Researcher: The target is an RCK N-terminal domain-containing protein from Halogranum: MGHDIVIVGGGVVGEALAGAFERASVEVVYLDTDSRAVDRAAESGVDAQLVETSEATALDHVSAEDVDIAIVASSEDSRNLLVAQLLQVRRARRVVALVNDPNNVDLFVDAGVEPVCATSALVSALDDRRRTTRDDAPQRTRVAGEVDRSDDASDSGVDA

The starting minibinder is: KFEKKVKKILKKLRKLKKKFKGDKEFKKEIERLKKRMKRGFKLFSQDKDNNEEDLEEFVDLYETKFEILEENVKKEKKK

Predicted structure:
């Protein structure tokens, strides 16, 4: 009861998330109206279920109260807003929705839906990468006096 | 068709706001609901490929939210 994740829709993003969670041995169910996405996820071992009519009916396939996190990740902010709110009506404990247009973030927050904005997430990831690479080699040998002997630019990096 | 239904709900919200104009908290709740419904409907209108069933669910959801808001105001008045 306390560890199941449902992913509703999402095309490439939702499918990739479902695969990543499956590889990490996270209990996930992936729901999509696209039979090809469902088939690909199932071939990867994901518990994937086809929702036949609309993403709004996806909620008939899960007991929302039993899910730790419901993730709504389609490419359409309108669908994500609707499905997220329907999950809230069904008393899902935590609803996270992908927000594709940054201008819609406050609308999701107003509705009580936890947003993940694609732009903000990318910026954060790139900024995090900048911060960690600057000083990540603390125990590297200081070769100040010997740099001239070796063409370090010739790349000691070839020795891998 | 759905545009008409949204406009009808918005008109009802406007009438309810006038009816209870002395209640600042209720007034704020109406404005929040109105804003969310208008912006949400605009998202659906801009997404031309949206399923009509989803749009109908969206409108029904907000009708329910309006009815709950109206009931809460009536209960507050009776106290």
């Amino acid at each position: 009861m306390g560890h199941d994740i449902v992913i509703v829709g999402g095309g490439v993003v939702g499918e990739a998330l479902a695969g990543a969670f499956e590889r990490a041995s996270v209990e996930v169910v992936y729901l999509d109206t696209d039979s090809r996405a469902v088939d690909r996820a199932a071939e990867s071992g994901v518990d994937a279920q086809l929702v036949e009519t609309s993403e709004a009916t996806a909620l008939d396939h899960v007991s929302a109260e039993d899910v730790d996190i419901a993730i709504v990740a389609s490419s359409e902010d309108s669908r994500n807003l609707l499905v997220a709110q329907l999950l809230q009506v069904r008393r899902a404990r935590r609803v996270v929705a992908l927000v594709n247009d940054p201008n819609n973030v406050d609308l999701f927050v107003d509705a009580g839906v936890e947003p993940v904005c694609a732009t903000s997430a990318l910026v954060s990831a790139l900024d995090d990468r900048r911060r960690t690479t600057r000083d990540d080699a603390p125990q590297r040998t200081r070769v100040a006096g010997e740099v001239d002997r070796s063409d370090d630019a010739s790349d000691s990096g070839v020795d891998a | 068709k759905f545009e008409k239904k949204v406009k009808k709900i918005l008109k009802k919200l406007r009438k309810l706001k006038k009816k209870f104009k002395g209640d600042k908290e209720f007034k704020k709740e109406i404005e929040r609901l109105k804003k969310r419904m208008k912006r949400g409907f605009k998202l659906f209108s801009q997404d031309k490929d949206n399923n009509e069933e989803d749009l109908e669910e969206f409108v029904d959801l907000y009708e329910t939210k309006f009815e709950i808001l109206e009931e809460n105001v009536k209960k507050e008045k009776k106290k």

Where do they meet?

Modeller: The binder's second and third helices cover target Leu82 and Leu107, with charged Arg79, Asp106 and Asp110 nearby. Every structure and binding outcome here comes from prediction, not measurement.

Researcher: Which direction does predicted affinity move with F44S/D54P?

Modeller: Sharply downward, with no reliable pose. Binder Phe44 packed on target Ser78 and Leu82, and binder Asp54 paired with target Arg79. Serine removes bulk, while proline removes charge and may disturb the third helix.

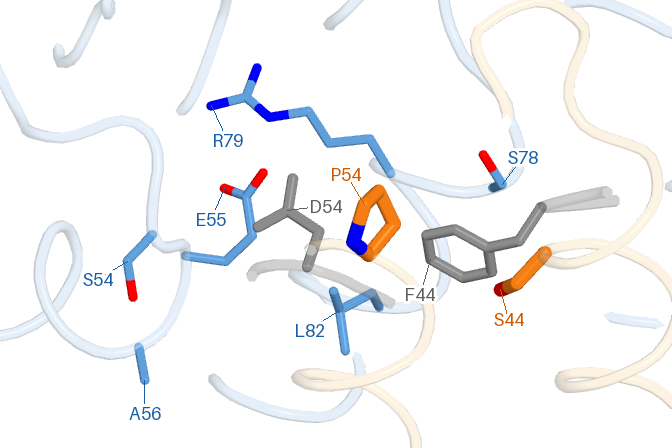
F44S/D54P near target Ser78, Arg79 and Leu82, with old side chains gray, new ones orange and target residues blue. These views use one predicted model apiece and draw its polar contacts as dashes; the text follows the consensus of the predictions, so the two can differ.

Researcher: If we swap in L43W/D47I, does the binder hold on differently?

Modeller: Its predicted hold is far weaker, and its placement uncertain. Tryptophan may crowd target Asp77, Ser78 and Leu107, where Leu43 sat, and isoleucine cannot make loop residue Asp47's hydrogen bond to Ser78.

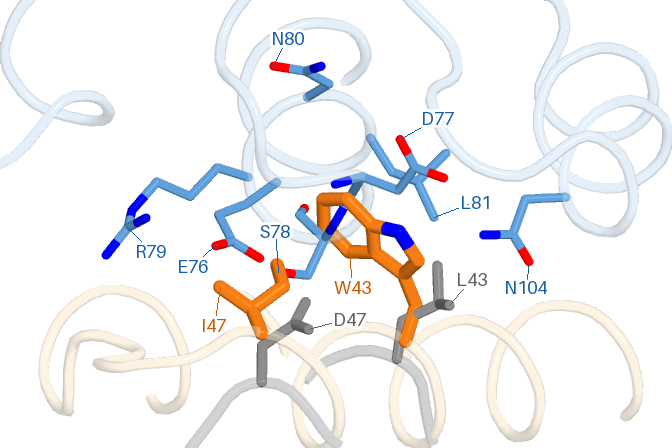
L43W/D47I laid onto the earlier pose, near target Asp77 and Ser78.

Researcher: How does R39T/F44Y alter recognition?

Modeller: Predicted recognition worsens greatly, again without a dependable pose. Threonine cannot replace Arg39's salt bridge to target Asp106, and tyrosine adds a hydroxyl where Phe44 met target Leu82.

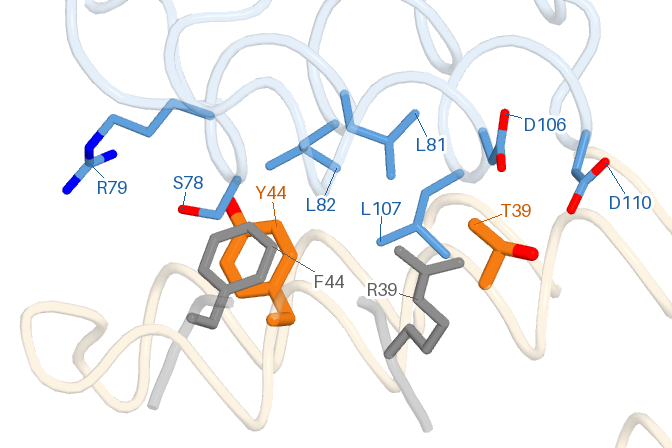
R39T/F44Y near target Leu82 and Asp106.

Researcher: What happens to binding with R36E/I68R?

Modeller: It is predicted to rise, making this design the parent sequence. On the second helix, Glu36 keeps only target Ala111 among Arg36's partners. On the third, Arg68 grazes target Val89, where isoleucine had no steady contact. Binder Lys65 gains a hydrogen bond to target Gln85. Neither substitution can be credited alone.

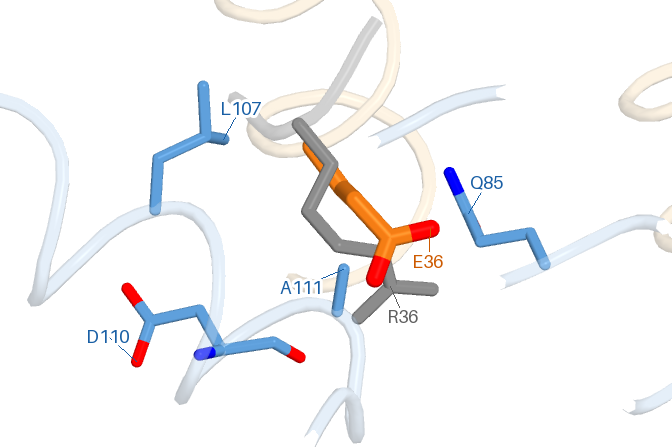
R36E near target Asp110 and Ala111.

Researcher: Which way does affinity go with R39F/L43I?

Modeller: Steeply down, in the prediction. Phe39 still packs on target Leu107 but forfeits salt bridges to Asp106 and Asp110. Ile43 trades target Asp77 and Asn104 for Leu81, Leu107 and Phe108. The added hydrophobic packing apparently cannot cover the losses.

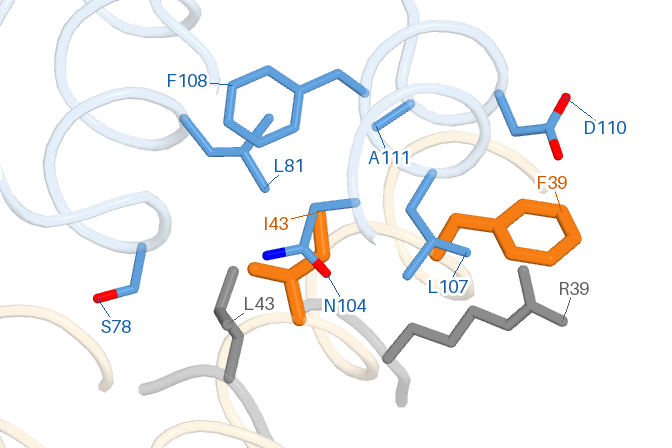
R39F/L43I near target Leu81, Leu107 and Asp110.

Researcher: Does E36Q/E53V/L61F/Y62M change the binder's hold?

Modeller: The modelled hold weakens drastically, leaving no trustworthy pose. Valine cannot make binder Glu53's hydrogen bond to target Thr53, and the other substitutions alter residues facing target Ala111 and Gln85. The cause is unresolved.

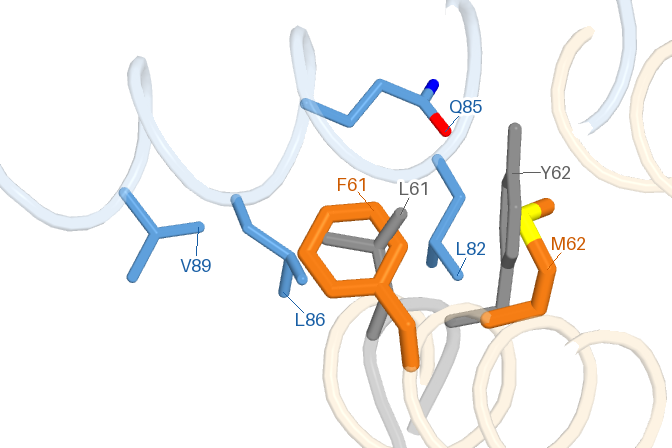
L61F/Y62M near target Gln85 and Leu86.

Researcher: What does N50M/D54S/E57D/L61V do to recognition?

Modeller: Predicted recognition improves, and this becomes the parent sequence. Binder Ser54 gives up the salt bridge to target Arg79 and hydrogen-bonds to target Glu55. Binder Asp57, though near that same acid, bonds to target Ala56's backbone. Asp57 and Val61 both reach target Leu86, and the loop's Met50 brushes Arg79. Shorter side chains may let the third helix settle closer.

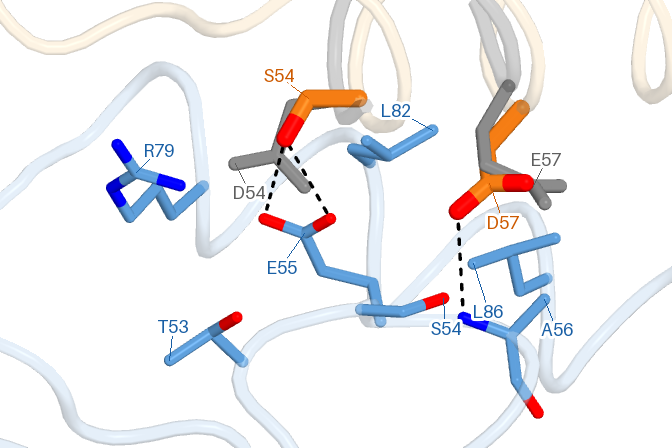
D54S/E57D near target Glu55, Ala56 and Leu86.

Researcher: What happens to binding with L43M/R68M?

Modeller: It is expected to fall. Met43 gains target Leu81 but loses Asn104. Arg68 now hydrogen-bonds to the backbone of target Val89, which methionine's side chain cannot do.

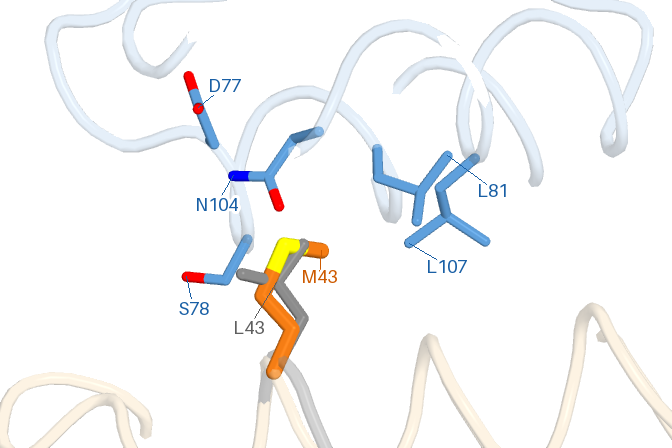
L43M near target Leu81 and Asn104.

Researcher: Where does L43D/D57M/F58M/Y62W take affinity?

Modeller: Far lower, by prediction. Asp43 abandons most of leucine's packing and brings charge to a partly hydrophobic patch. Met57 loses the bond to target Ala56, and Trp62 the bond to target Gln85. Met58's closer contact with target Leu82 seems little compensation.

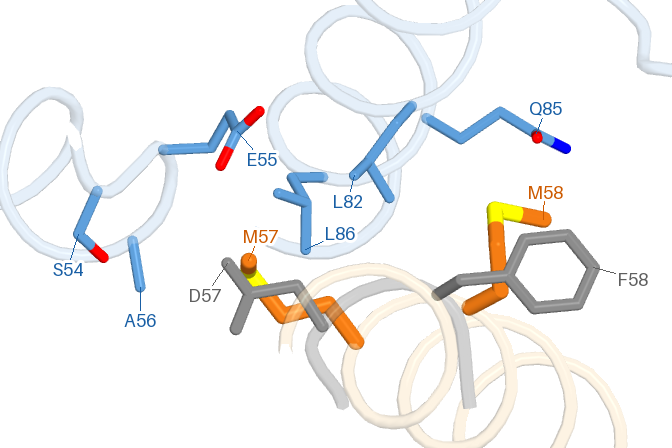
D57M/F58M near target Ala56 and Leu82.

Researcher: Does the binder hold on differently with E29R/F44L?

Modeller: It is predicted to hold better, giving a new parent sequence. Leu44 keeps phenylalanine's partners, target Ser78 and Leu82, and binder Val61 gains target Val89. Position 29 makes no steady contact before or after, so the contacts explain little.

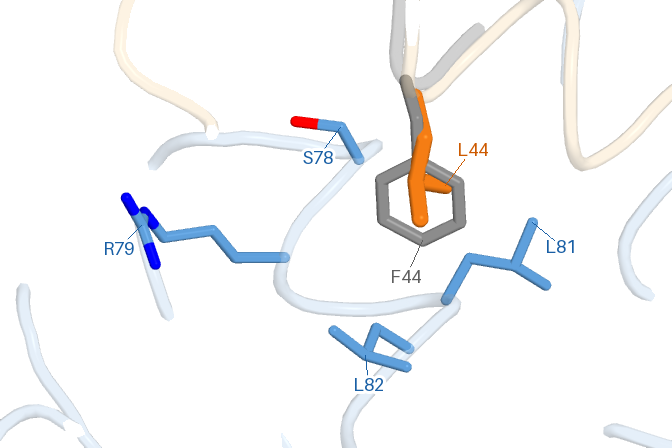
F44L near target Ser78 and Leu82.

Researcher: How does E36F/E53G affect recognition?

Modeller: It becomes much worse in the model. Phe36 lies against target Asp110, without glutamate's hydrogen bond to Gln85. Gly53 loses its bond to target Ser54 and may loosen the third helix.

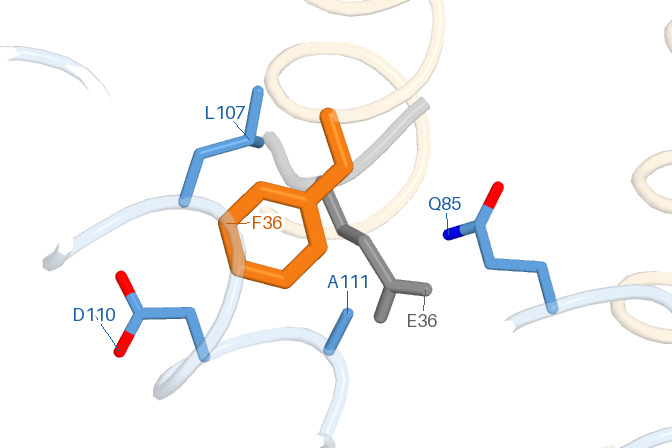
E36F near target Gln85 and Asp110.

Researcher: What becomes of binding with L44A/E53N/V61L/Y62N?

Modeller: Predicted binding declines. Ala44 no longer reaches target Leu82, Asn53 loses the hydrogen bond to target Ser54, and Asn62 leaves target Gln85. Leu61 keeps valine's partners, so the shortened side chains are likelier causes.

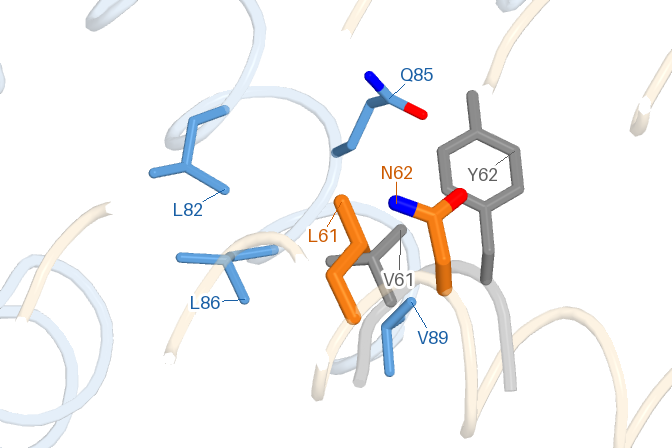
V61L/Y62N near target Gln85, Leu86 and Val89.

Researcher: Which direction does affinity take with R32Y/L43M/L44M/R68Q?

Modeller: The prediction drops steeply. Both methionines reach target Leu81, but Met43 again loses target Asn104, and Gln68 lets go of target Val89. Position 32 stays out of contact. This resembles the L43M/R68M design.

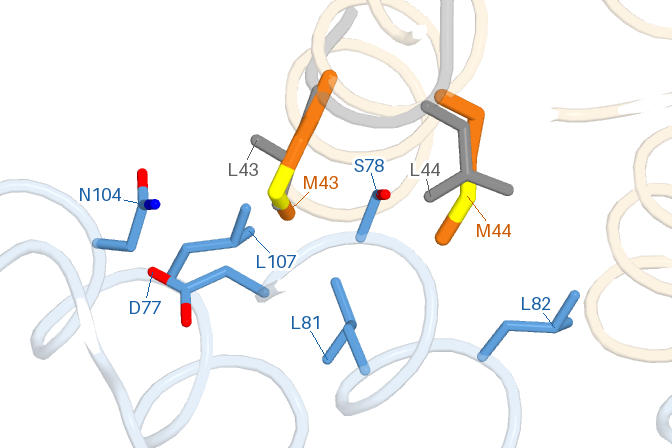
L43M/L44M near target Leu81, Leu82 and Asn104.

Researcher: If we swap in E36K/F58I, does the hold change?

Modeller: It is predicted to weaken greatly. Lys36 leaves target Gln85 and Ala111 to bond with Asp110's backbone, much as the original arginine did. Ile58 packs on target Leu82, and binder Lys65 gains hydrogen bonds, so the contacts don't account for so large a drop.

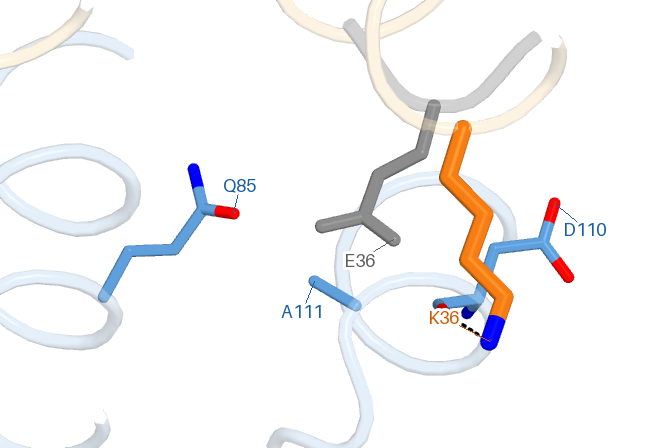
E36K near target Gln85 and Asp110.

Researcher: How does L43F/E56Q alter recognition?

Modeller: Computed recognition improves, and this design becomes the parent sequence. Phe43 keeps target Asp77, Ser78, Asn104 and Leu107 while adding Leu81, so the ring probably fills this patch better; position 56 stays out of contact. Binder Lys35 and Lys65 gain target Asp110 and Gln88 respectively, although binder Glu36 loses Gln85 and Leu44 loses Leu82.

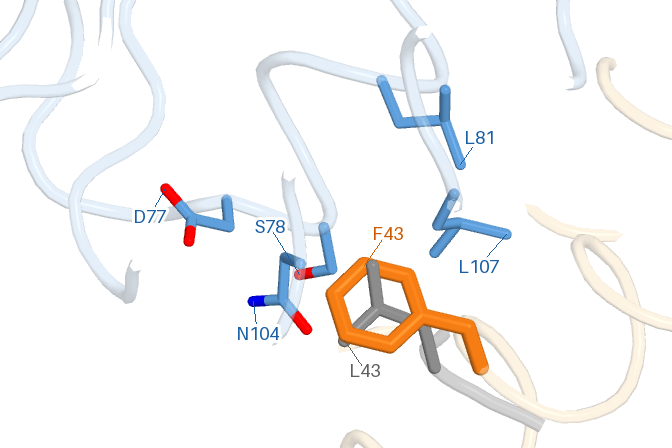
L43F near target Leu81, Asn104 and Leu107.

Researcher: What happens to binding with K35R/R39K/D57N/R68Q?

Modeller: It goes down in the prediction. Arg35 loses the salt bridge to target Asp110, which Lys39 keeps. Asn57 relieves the charge conflict with target Glu55 but loses the Ala56 bond and Leu86 packing. Gln68 only skims target Val89, without arginine's backbone bond.

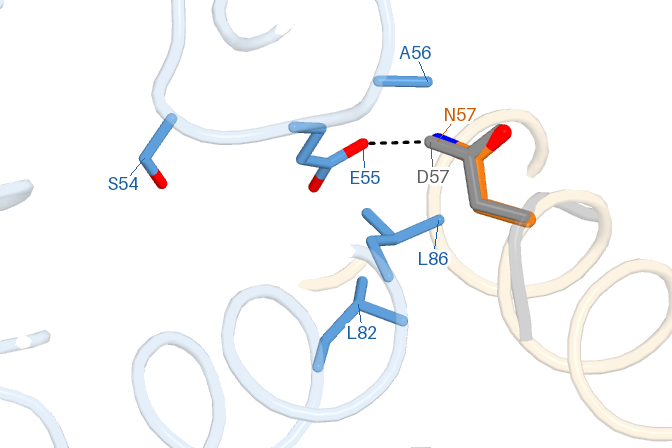
D57N near target Glu55, Ala56 and Leu86.

Researcher: Which way does D47K/M50A/V61W/K65T move affinity?

Modeller: Far downward by prediction, with no credible pose. The loop substitutions replace two contacts with target Ser78, and threonine is probably too short for Lys65's bond to target Gln88. Tryptophan may crowd target Gln85, Leu86 and Val89.

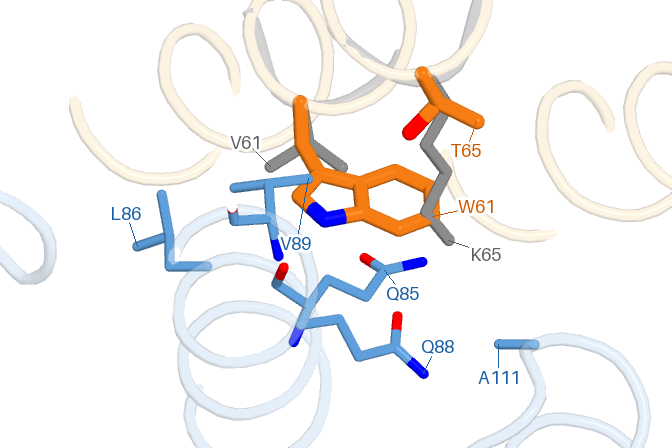
V61W/K65T laid onto the earlier pose, near target Gln85, Gln88 and Val89.

Researcher: Does M37L/D49S change the binder's hold?

Modeller: Not appreciably, in the model, so the parent sequence stays. Position 37 makes no steady contact either way. In the loop, Ser49 newly brushes target Ser78 and Arg79, and Met50 packs on Arg79, with no evident benefit.

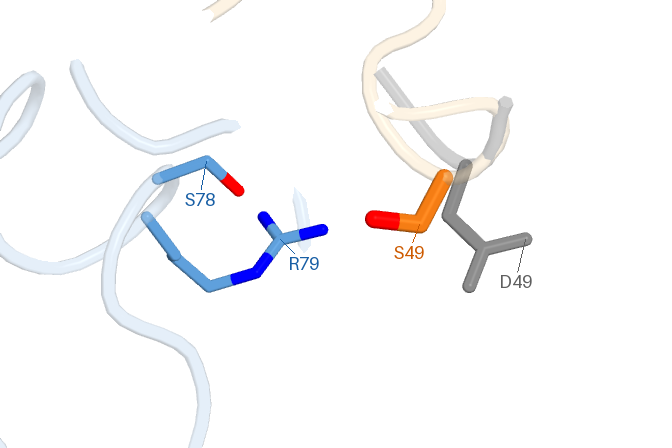
D49S near target Ser78 and Arg79.

Researcher: What does R39K/D49S do to recognition?

Modeller: Predicted recognition is about the same, and neither substitution is kept. Ser49 behaves as before. Lys39 loses target Leu107 but retains the salt bridge to Asp110, suggesting that charge matters more here than packing.

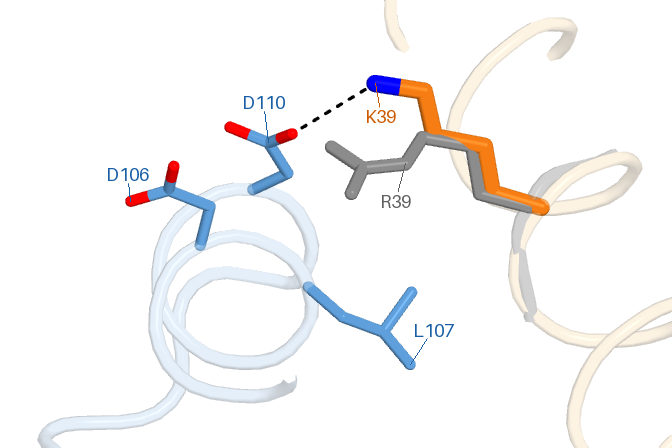
R39K near target Leu107 and Asp110.

Researcher: Which design is best overall?

Modeller: The one combining R36E/I68R, N50M/D54S/E57D/L61V, E29R/F44L and L43F/E56Q. It has a confident interface and is predicted to bind far better than the start: KFEKKVKKILKKLRKLKKKFKGDKEFKKRIERLKKEMKRGFKFLSQDKDMNEESLQDFVDVYETKFERLEENVKKEKKK

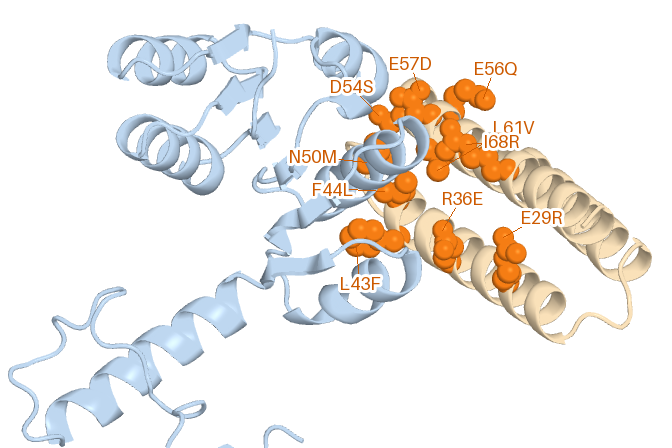
The final complex, target pale blue and binder pale orange, with side chains that differ from the start as orange spheres.

Researcher: What does this target want from a binder?

Modeller: On the second helix, the predictions favor phenylalanine at 43, spanning target Leu81, Asn104 and Leu107, with leucine at 44 and glutamate at 36. They favor positive charges at 35 and 39 facing target Asp110. In the loop, Asp47 hydrogen-bonds to target Ser78.

On the third helix, they favor compact Ser54, Asp57 and Val61 along target Glu55, Ala56 and Leu86. Binder Glu53, Tyr62, Lys65 and Arg68 supply hydrogen bonds to target Ser54, Gln85, Gln88 and the Val89 backbone, respectively.

They disfavor designs that remove the charge at 39, put aspartate or methionine at 43, shrink 44 to alanine or serine, put aromatics at 61, or replace Arg68. Because substitutions always come in groups, each preference remains an inference.